Scientist: The target is a MarR family DNA-binding transcriptional regulator from Bacillaceae, possibly just one domain of it.

Target sequence: MNTEEYKKIYLESLHALENIASYLQPKLPILSELQLTARQESIMIIFIRQEGMSLKDMAQRLGISKSAVTQSVNKLENEGLLIRSINEQNRREVTMSLGKTGRQLKKEFETFEASIIEDYITQLHLDDLKQVLETFRKFERIIKEGEQSTGQ

Starting minibinder sequence: SEEDYLDSIENLGLSIPELKILLASKVFRYIIVSAYLSVVEFRIEAGGGDGDSDEGRRLRRLARRLRRRRRFYRRVIAILIRALAERIAEQQ

A model of the two together, with the target as the first chain:
């Protein structure tokens, strides 16, 4: 077993990730300093990735009551981050979309992602990217199975 | 404010999924800020010996800002970890 080779690759991979992070830090979105509560921040993190989620789905995703989601969303709406929409076919179903400030936040995230993808990631071979994805999925399964084997 | 944010973690009874989302986000930010601070500190030591250049002064101001951000993220992470451990223990 060549444990030293595994350790070297692990440590060199960590170092590379740290360097990548340091070059990208100046581009990070800073809107998280909008004095949101922790609950409101968790809502915005999810919603920016999946716009149009209903209050029921958000509550289910976060494992909290619909009333707790509604409370937090009211403040986000007042600050222009979210806007309520009523489903025309089912008026009891409320979905959320981004307000003006929320669209600016999403644009900052998309600009950051776009600059990384378009400027750097596309310079990698797609087959290499697919292999990285499969390796991470495999590692996730190994950990999950190991934790389930210890029983609890 | 930073204290209001920290109070919201302790006072809202955040669920395990909420705590995990926030913890992942803050750990990511902590790693990035720490890495950038290391590069900035290296540049200060390598190029800012006398410290009177405009570049040297800008780097030192940036380093101070990054150290404050890193401290804040570390505090948030510590509180999130305690809260997560408490919620997991309550499920037993």
């Amino acid at each position: 077993m060549n444990t030293e080779e595994y350790k070297k690759i692990y440590l060199e991979s960590l170092h590379a990730l740290e360097n990548i992070a340091s070059y990208l830090q100046p581009k990070l979105p800073i809107l998280s300093e909008l004095q949101l509560t922790a609950r409101q921040e968790s809502i915005m993190i999810i919603f920016i990735r999946q716009e149009g989620m209903s209050l029921k789905d958000m509550a289910q995703r976060l494992g909290i009551s619909k009333s707790a989601v509604t409370q937090s969303v009211n403040k986000l709406e007042n600050e222009g981050l979210l806007i309520r929409s009523i489903n025309e076919q089912n008026r009891r179903e409320v979905t959320m979309s981004l307000g003006k400030t929320g669209r600016q936040l999403k644009k900052e995230f998309e600009t950051f992602e776009a600059s990384i993808i378009e400027d750097y990631i596309t310079q990698l071979h797609l087959d290499d990217l697919k292999q990285v994805l499969e390796t991470f999925r495999k590692f996730e399964r190994i950990i999950k199975e190991g934790e389930q084997s210890t029983g609890q | 404010s930073e204290e209001d944010y920290l109070d919201s973690i302790e006072n809202l009874g955040l669920s395990i999924p909420e705590l995990k989302i926030l913890l992942a986000s803050k750990v990511f930010r902590y790693i990035i800020v720490s890495a950038y601070l290391s590069v900035v500190e290296f540049r200060i030591e390598a190029g800012g010996g006398d410290g009177d250049s405009d570049e040297g002064r800008r780097l030192r101001r940036l380093a101070r800002r990054l150290r404050r951000r890193r401290r804040f993220y570390r505090r948030v992470i510590a509180i999130l970890i305690r809260a997560l451990a408490e919620r997991i223990a309550e499920q037993q």

Colleague: All structures here are computed rather than measured, as is every verdict on whether a mutation strengthens, weakens or maintains binding.

Scientist: The first round puts arginine in place of the binder's Val39, in helix 2. What happens?

Colleague: The predicted effect is positive. Valine only grazes the target's Ser22, whereas arginine lies against Ser22 and Tyr23 and hydrogen-bonds to Tyr23, so its reach probably helps. This becomes the working design.

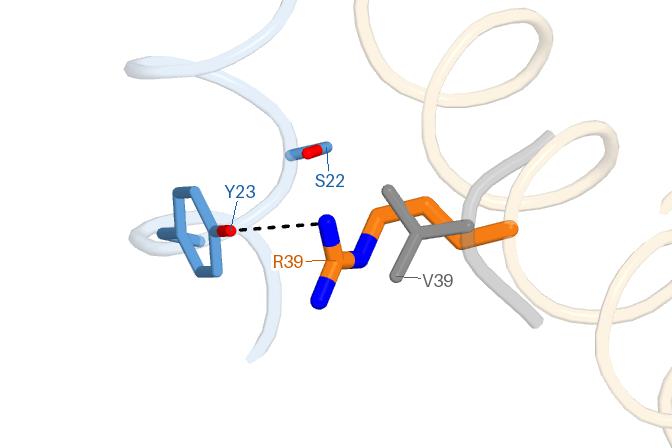
Arginine in place of Val39 near the target's Ser22 and Tyr23, with the old side chain gray, the new one orange and target residues blue. Dashes in these pictures mark polar contacts in a single prediction; the text follows the consensus of the predictions, so the two can differ.

Scientist: What about alanine in place of the binder's Glu18, in helix 2?

Colleague: That has a strongly negative predicted effect. Glutamate forms a salt bridge with the target's Arg39 and rests against its Leu62 and Ile64. Alanine lacks both the charge and the length, which may be why no reliable complex emerges.

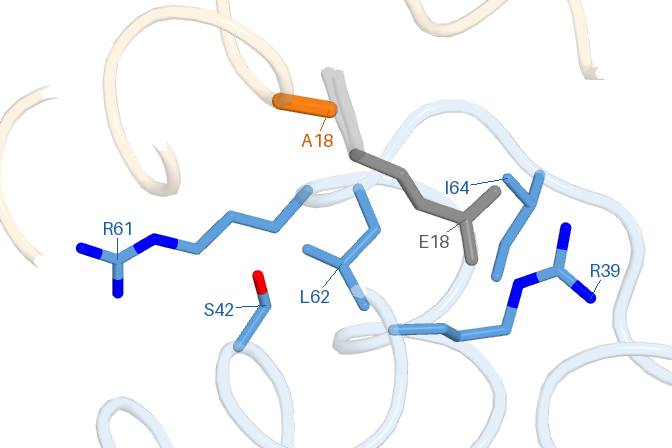
Alanine in place of Glu18, with the target's Arg39, Leu62 and Ile64.

Scientist: Suppose we put aspartate in place of Glu18, lysine in place of Leu12 in helix 1, and tryptophan in place of Tyr36 in helix 2.

Colleague: The predicted effect is negative, and the binder's placement becomes uncertain. Aspartate may be too short for the salt bridge. Lysine puts positive charge where leucine touches the target's Arg39, and tryptophan adds bulk where tyrosine meets the target's Gln25. Any of these could be responsible.

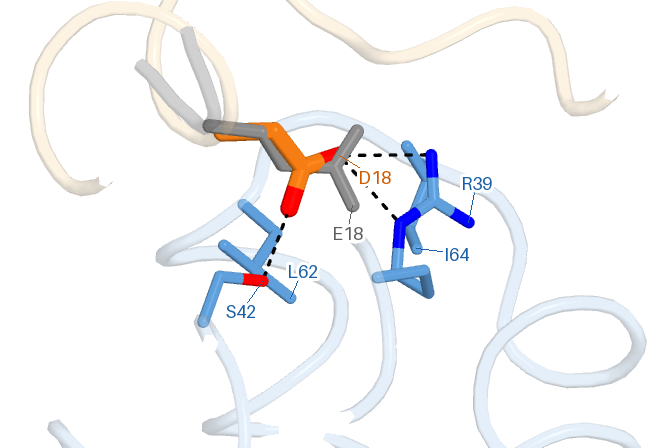
Aspartate in place of Glu18, with the target's Arg39, Leu62 and Ile64.

Scientist: How about tryptophan in place of Tyr5 and isoleucine in place of Ser8, both in helix 1, with phenylalanine in place of our Arg39?

Colleague: Sharply negative, by prediction, with no dependable pose. Tyr5 sits against the target's Thr37, Ala38 and Glu41 and hydrogen-bonds to Glu41, while Ser8 bonds to the backbone of Ala38. Both hydroxyls disappear, along with the arginine that bonds to Tyr23, so the losses can't be separated.

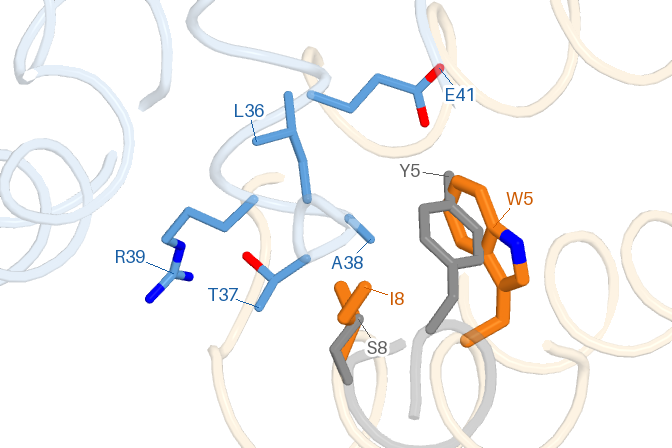
Tryptophan in place of Tyr5 and isoleucine in place of Ser8, overlaid on the earlier pose near the target's Thr37, Ala38 and Glu41.

Scientist: And arginine in place of the binder's Leu22, in helix 2?

Colleague: The predicted effect is large and negative. Leucine nestles against the target's Ala38, Glu41 and Ser42, and arginine yields no credible complex. Despite the nearby glutamate, this spot seems to need a well-fitting nonpolar group.

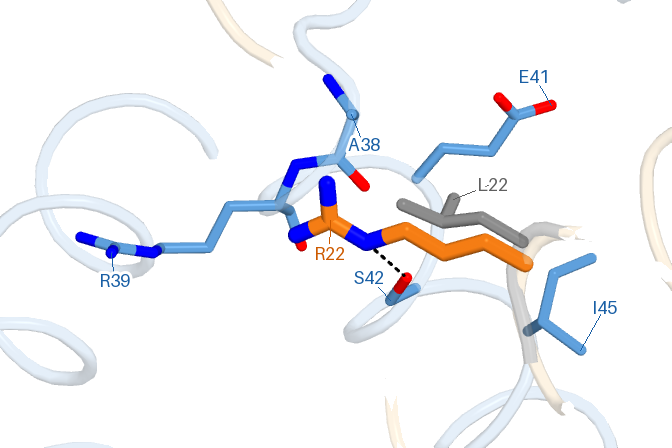
Arginine in place of Leu22, with the target's Ala38, Glu41 and Ser42.

Scientist: Then what about valine in place of Leu22 and valine in place of Ser8?

Colleague: Again the prediction is strongly negative, without a trustworthy pose. Valine may be too short to fill leucine's space, and it cannot make serine's side-chain hydrogen bond. Either could explain it.

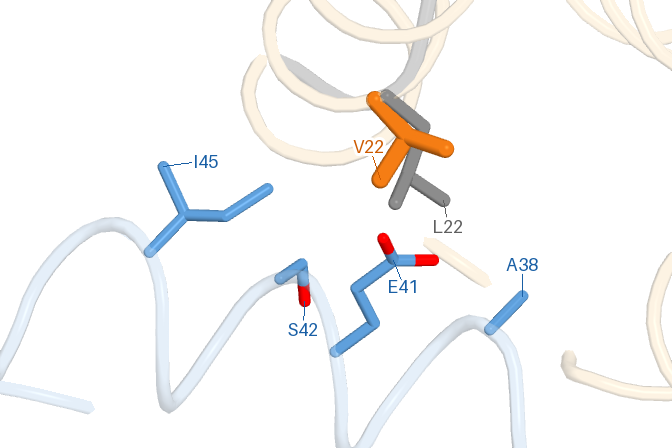
Valine in place of Leu22, overlaid on the earlier pose beside the target's Ala38, Glu41 and Ser42.

Scientist: Next comes phenylalanine in place of Ile32 in helix 2, with valine in place of Leu66 in helix 3.

Colleague: This pair has a positive predicted effect and joins the working design. Phenylalanine keeps isoleucine's contacts with the target's Ala21, Gln25 and Leu28 and adds Leu24. The binder's Ala35 also gains Ala21, and its Tyr36 gains Pro26. Neither residue at 66 steadily touches the target, so fuller nonpolar packing is a plausible cause, though it isn't isolated.

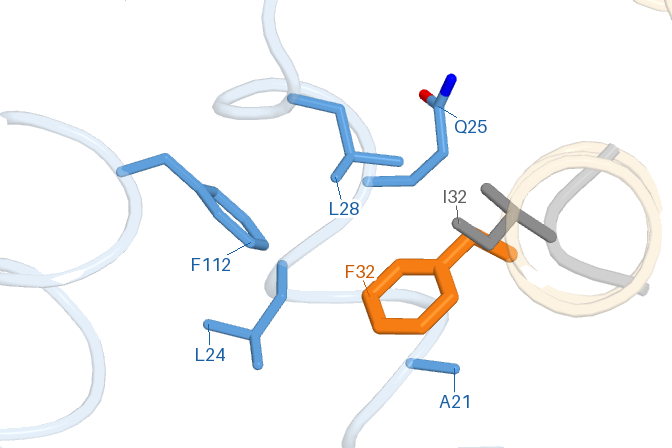
Phenylalanine in place of Ile32, with the target's Ala21, Leu24, Gln25 and Leu28.

Scientist: What does glutamine in place of Ser15 do, in the loop after the binder's first helix?

Colleague: Its predicted effect is negative. Serine hydrogen-bonds to the backbone of the target's Leu62, while the longer glutamine just leans on Gly63 and Ile64. The binder's Gly13 gains a backbone bond to the target's Arg39, but Leu12 stops packing there. The short hydroxyl seems to suit this loop better.

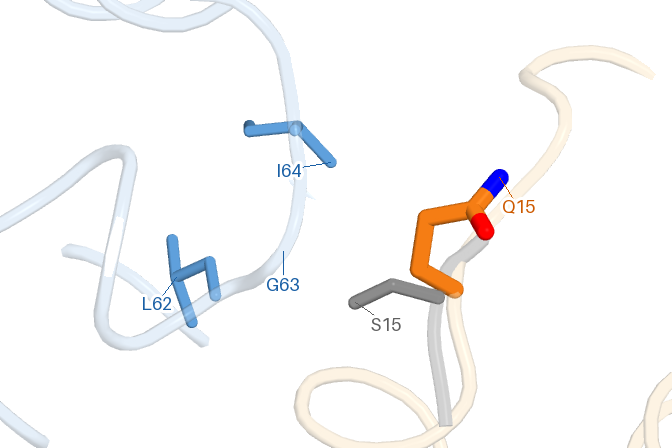
Glutamine in place of Ser15, with the target's Leu62, Gly63 and Ile64.

Scientist: And tyrosine in place of Lys26 with proline in place of Arg39, both in our helix 2?

Colleague: The predicted effect is heavily negative, leaving no convincing pose. Tyrosine cannot keep lysine's salt bridge to the target's Glu41. Proline removes the side chain that covers the target's Ser22 and Tyr23, and may also distort the helix.

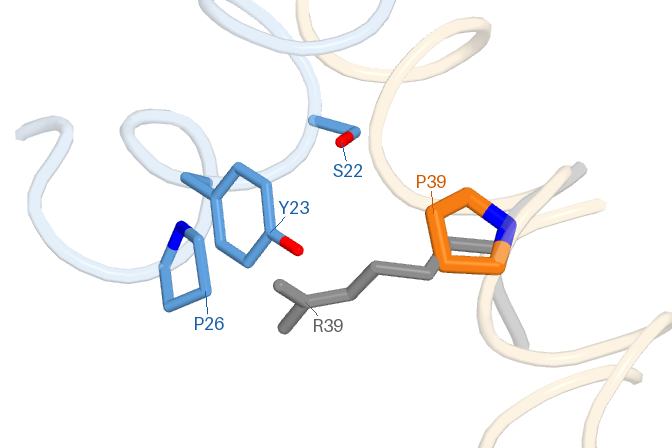
Proline in place of Arg39, overlaid on the earlier pose near the target's Ser22 and Tyr23.

Scientist: What about lysine in place of our Tyr36, alone?

Colleague: That one mutation is strongly negative in the prediction, and the docking becomes unreliable. Tyrosine lies against the target's Gln25 and Pro26, and a flexible, charged chain probably cannot reproduce that ring's fit.

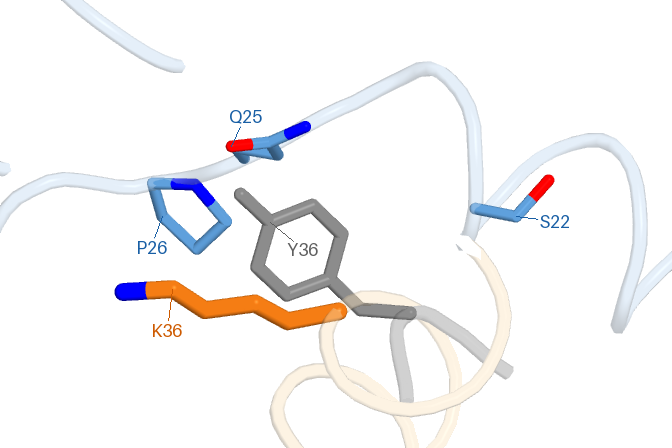
Lysine in place of Tyr36, with the target's Gln25 and Pro26.

Scientist: How does leucine in place of Ser15 fare with histidine in place of Arg29, in helix 2?

Colleague: The predicted effect is very negative, with no settled pose. Serine bonds to the target's backbone at Leu62, and arginine does so at Pro29. Leucine cannot make such a bond and histidine may not reach, but their shares are unknown.

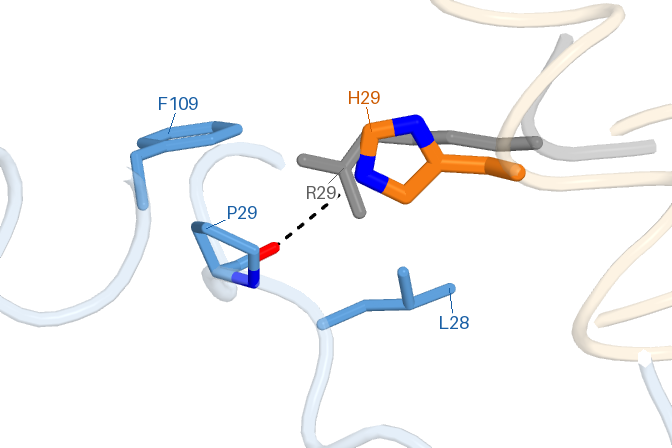
Histidine in place of Arg29, with the target's Leu28 and Pro29.

Scientist: Take methionine in place of Ile21, isoleucine in place of Val33 and tryptophan in place of Tyr36, all in helix 2.

Colleague: Together they have a large negative predicted effect, and no reliable complex forms. Ile21 fits against the target's Ile45 and Ile46, Val33 just brushes Gln25, and Tyr36 covers Gln25 and Pro26. All three substitutes are hydrophobic, so shape may be the problem.

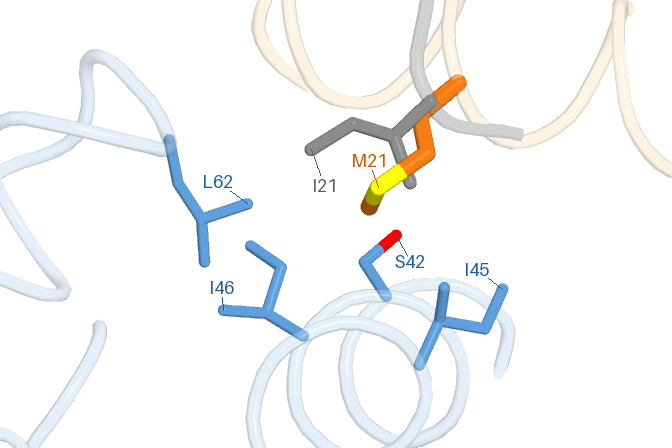
Methionine in place of Ile21, with the target's Ile45 and Ile46.

Scientist: What follows from glutamate in place of Leu12 and glutamate in place of Lys20, in helix 2?

Colleague: A positive predicted effect, and both are carried forward. Glu12 retains leucine's packing and backbone bond with the target's Arg39, and adds hydrogen bonds to Thr37 and the Arg39 backbone. The binder's Gly13 also bonds to that arginine, though Ala35 loses the target's Ala21. Position 20 has no steady contact either way, so the new bonds are the likelier explanation.

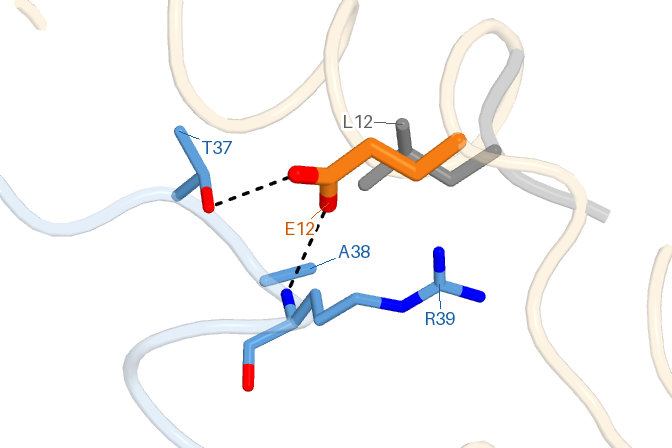
Glutamate in place of Leu12, with the target's Thr37, Ala38 and Arg39.

Scientist: And phenylalanine in place of Tyr5 with leucine in place of Tyr36?

Colleague: The prediction turns sharply negative, and the pose is uncertain. Phenylalanine lacks the hydroxyl that bonds to the target's Glu41. Leucine lacks the ring that now spans the target's Ser22, Gln25 and Pro26. Either loss might matter.

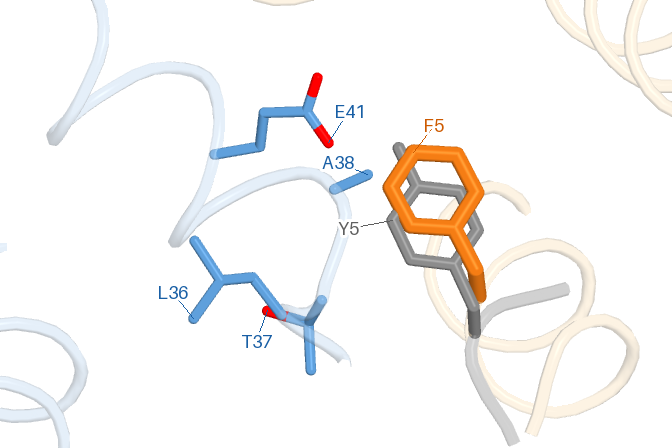
Phenylalanine in place of Tyr5, with the target's Thr37, Ala38 and Glu41.

Scientist: What about glutamate in place of Arg43, in the binder's helix 2?

Colleague: The predicted effect is essentially neutral, so the working design stands. Neither side chain steadily touches the target, which may be why the charge reversal is tolerated, although the binder's Phe28 loses contact with the target's Leu28.

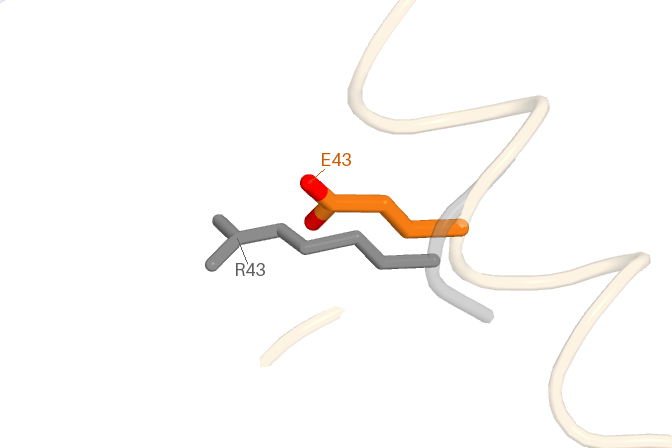
Glutamate in place of Arg43, with no target residue close enough to draw.

Scientist: Now isoleucine in place of Glu12, tyrosine in place of Phe32, and leucine in place of Arg69 in helix 3?

Colleague: Strongly negative is the predicted effect. Isoleucine still touches the target's Arg39 but loses every hydrogen bond. Tyrosine keeps the target's Leu24 but trades Ala21, Gln25 and Leu28 for Pro26 and Phe112. Leucine gives up arginine's faint contacts with Gln25 and Ile30. The binder's Gly13, Ile21 and Phe28 also lose contacts while Ile9 and Arg29 gain some, suggesting an unfavorable shift across the interface.

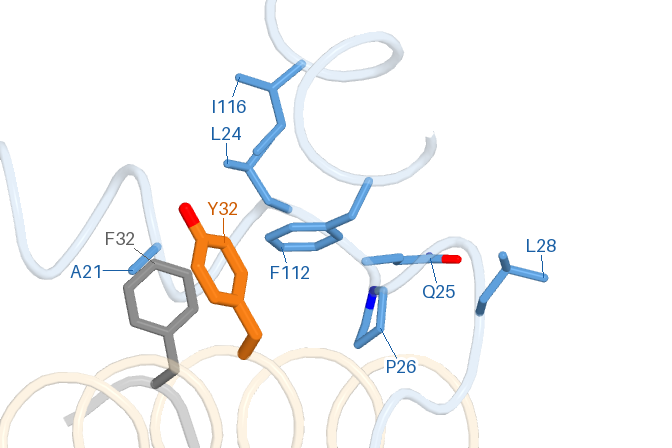
Tyrosine in place of Phe32, with the target's Leu24, Pro26, Leu28 and Phe112.

Scientist: How about aspartate in place of Arg29, phenylalanine in place of Ile31 and lysine in place of Ser38, all in helix 2?

Colleague: The predicted effect is positive, and all three are kept. Positions 31 and 38 previously have no steady target contact. Now Phe31 lies against the target's Leu17, Glu18 and Ala21, and Lys38 forms a salt bridge with that Glu18. The binder's Ala35 also regains Ala21. Together these apparently outweigh two lost hydrogen bonds: Asp29 only skims the target's Leu28 instead of bonding to Pro29, and the binder's Arg39 no longer bonds to Tyr23.

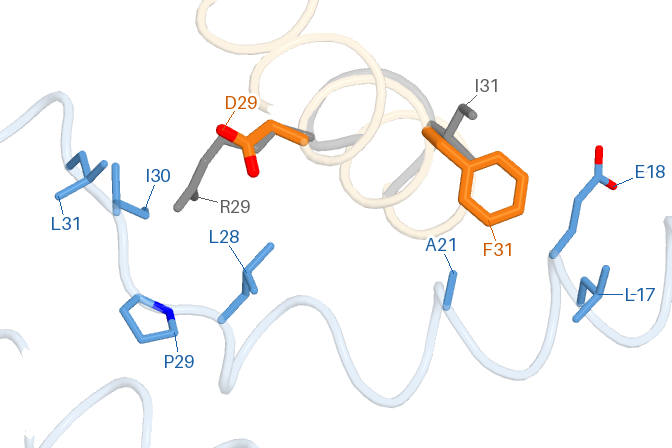
Aspartate in place of Arg29 and phenylalanine in place of Ile31, with the target's Leu17, Glu18, Ala21, Leu28 and Pro29.

Scientist: Which design is best overall?

Colleague: That last one, with a confidently modelled interface and a strongly positive predicted effect relative to the start. It carries Glu12, Glu20, Asp29, Phe31, Phe32, Lys38, Arg39 and Val66.

Final sequence: SEEDYLDSIENEGLSIPELEILLASKVFDYFFVSAYLKRVEFRIEAGGGDGDSDEGRRLRRLARRVRRRRRFYRRVIAILIRALAERIAEQQ

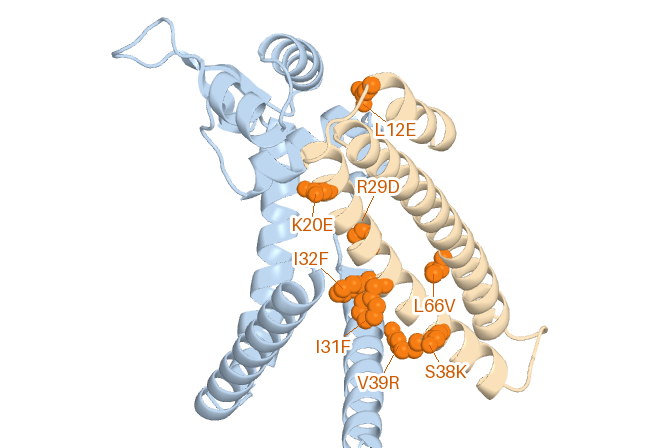
The final complex, with the target pale blue, the binder pale orange and side chains that differ from the start as orange spheres.

Scientist: So what does this target want from a binder?

Colleague: The predictions favor complementary polar groups around the target's Thr37, Arg39 and Glu41, alongside snug nonpolar packing. Single mutations support the binder's acidic Glu18, small hydrogen-bonding Ser15, nonpolar Leu22, aromatic Tyr36 and long Arg39.

Evidence from combined mutations is less certain. It favors hydroxyls at binder positions 5 and 8, glutamate at 12, isoleucine at 21, and lysines at 26 and 38 facing the target's Glu41 and Glu18. It also favors phenylalanines at 31 and 32, against the target helix running from Leu17 to Gln25.

The predictions argue against stripping the binder's Glu18 of its side chain, lengthening Ser15, or putting positive charge at 22 or 36. Added bulk or hydrophobicity is no general remedy, whereas position 43, away from the target, tolerates even a reversed charge.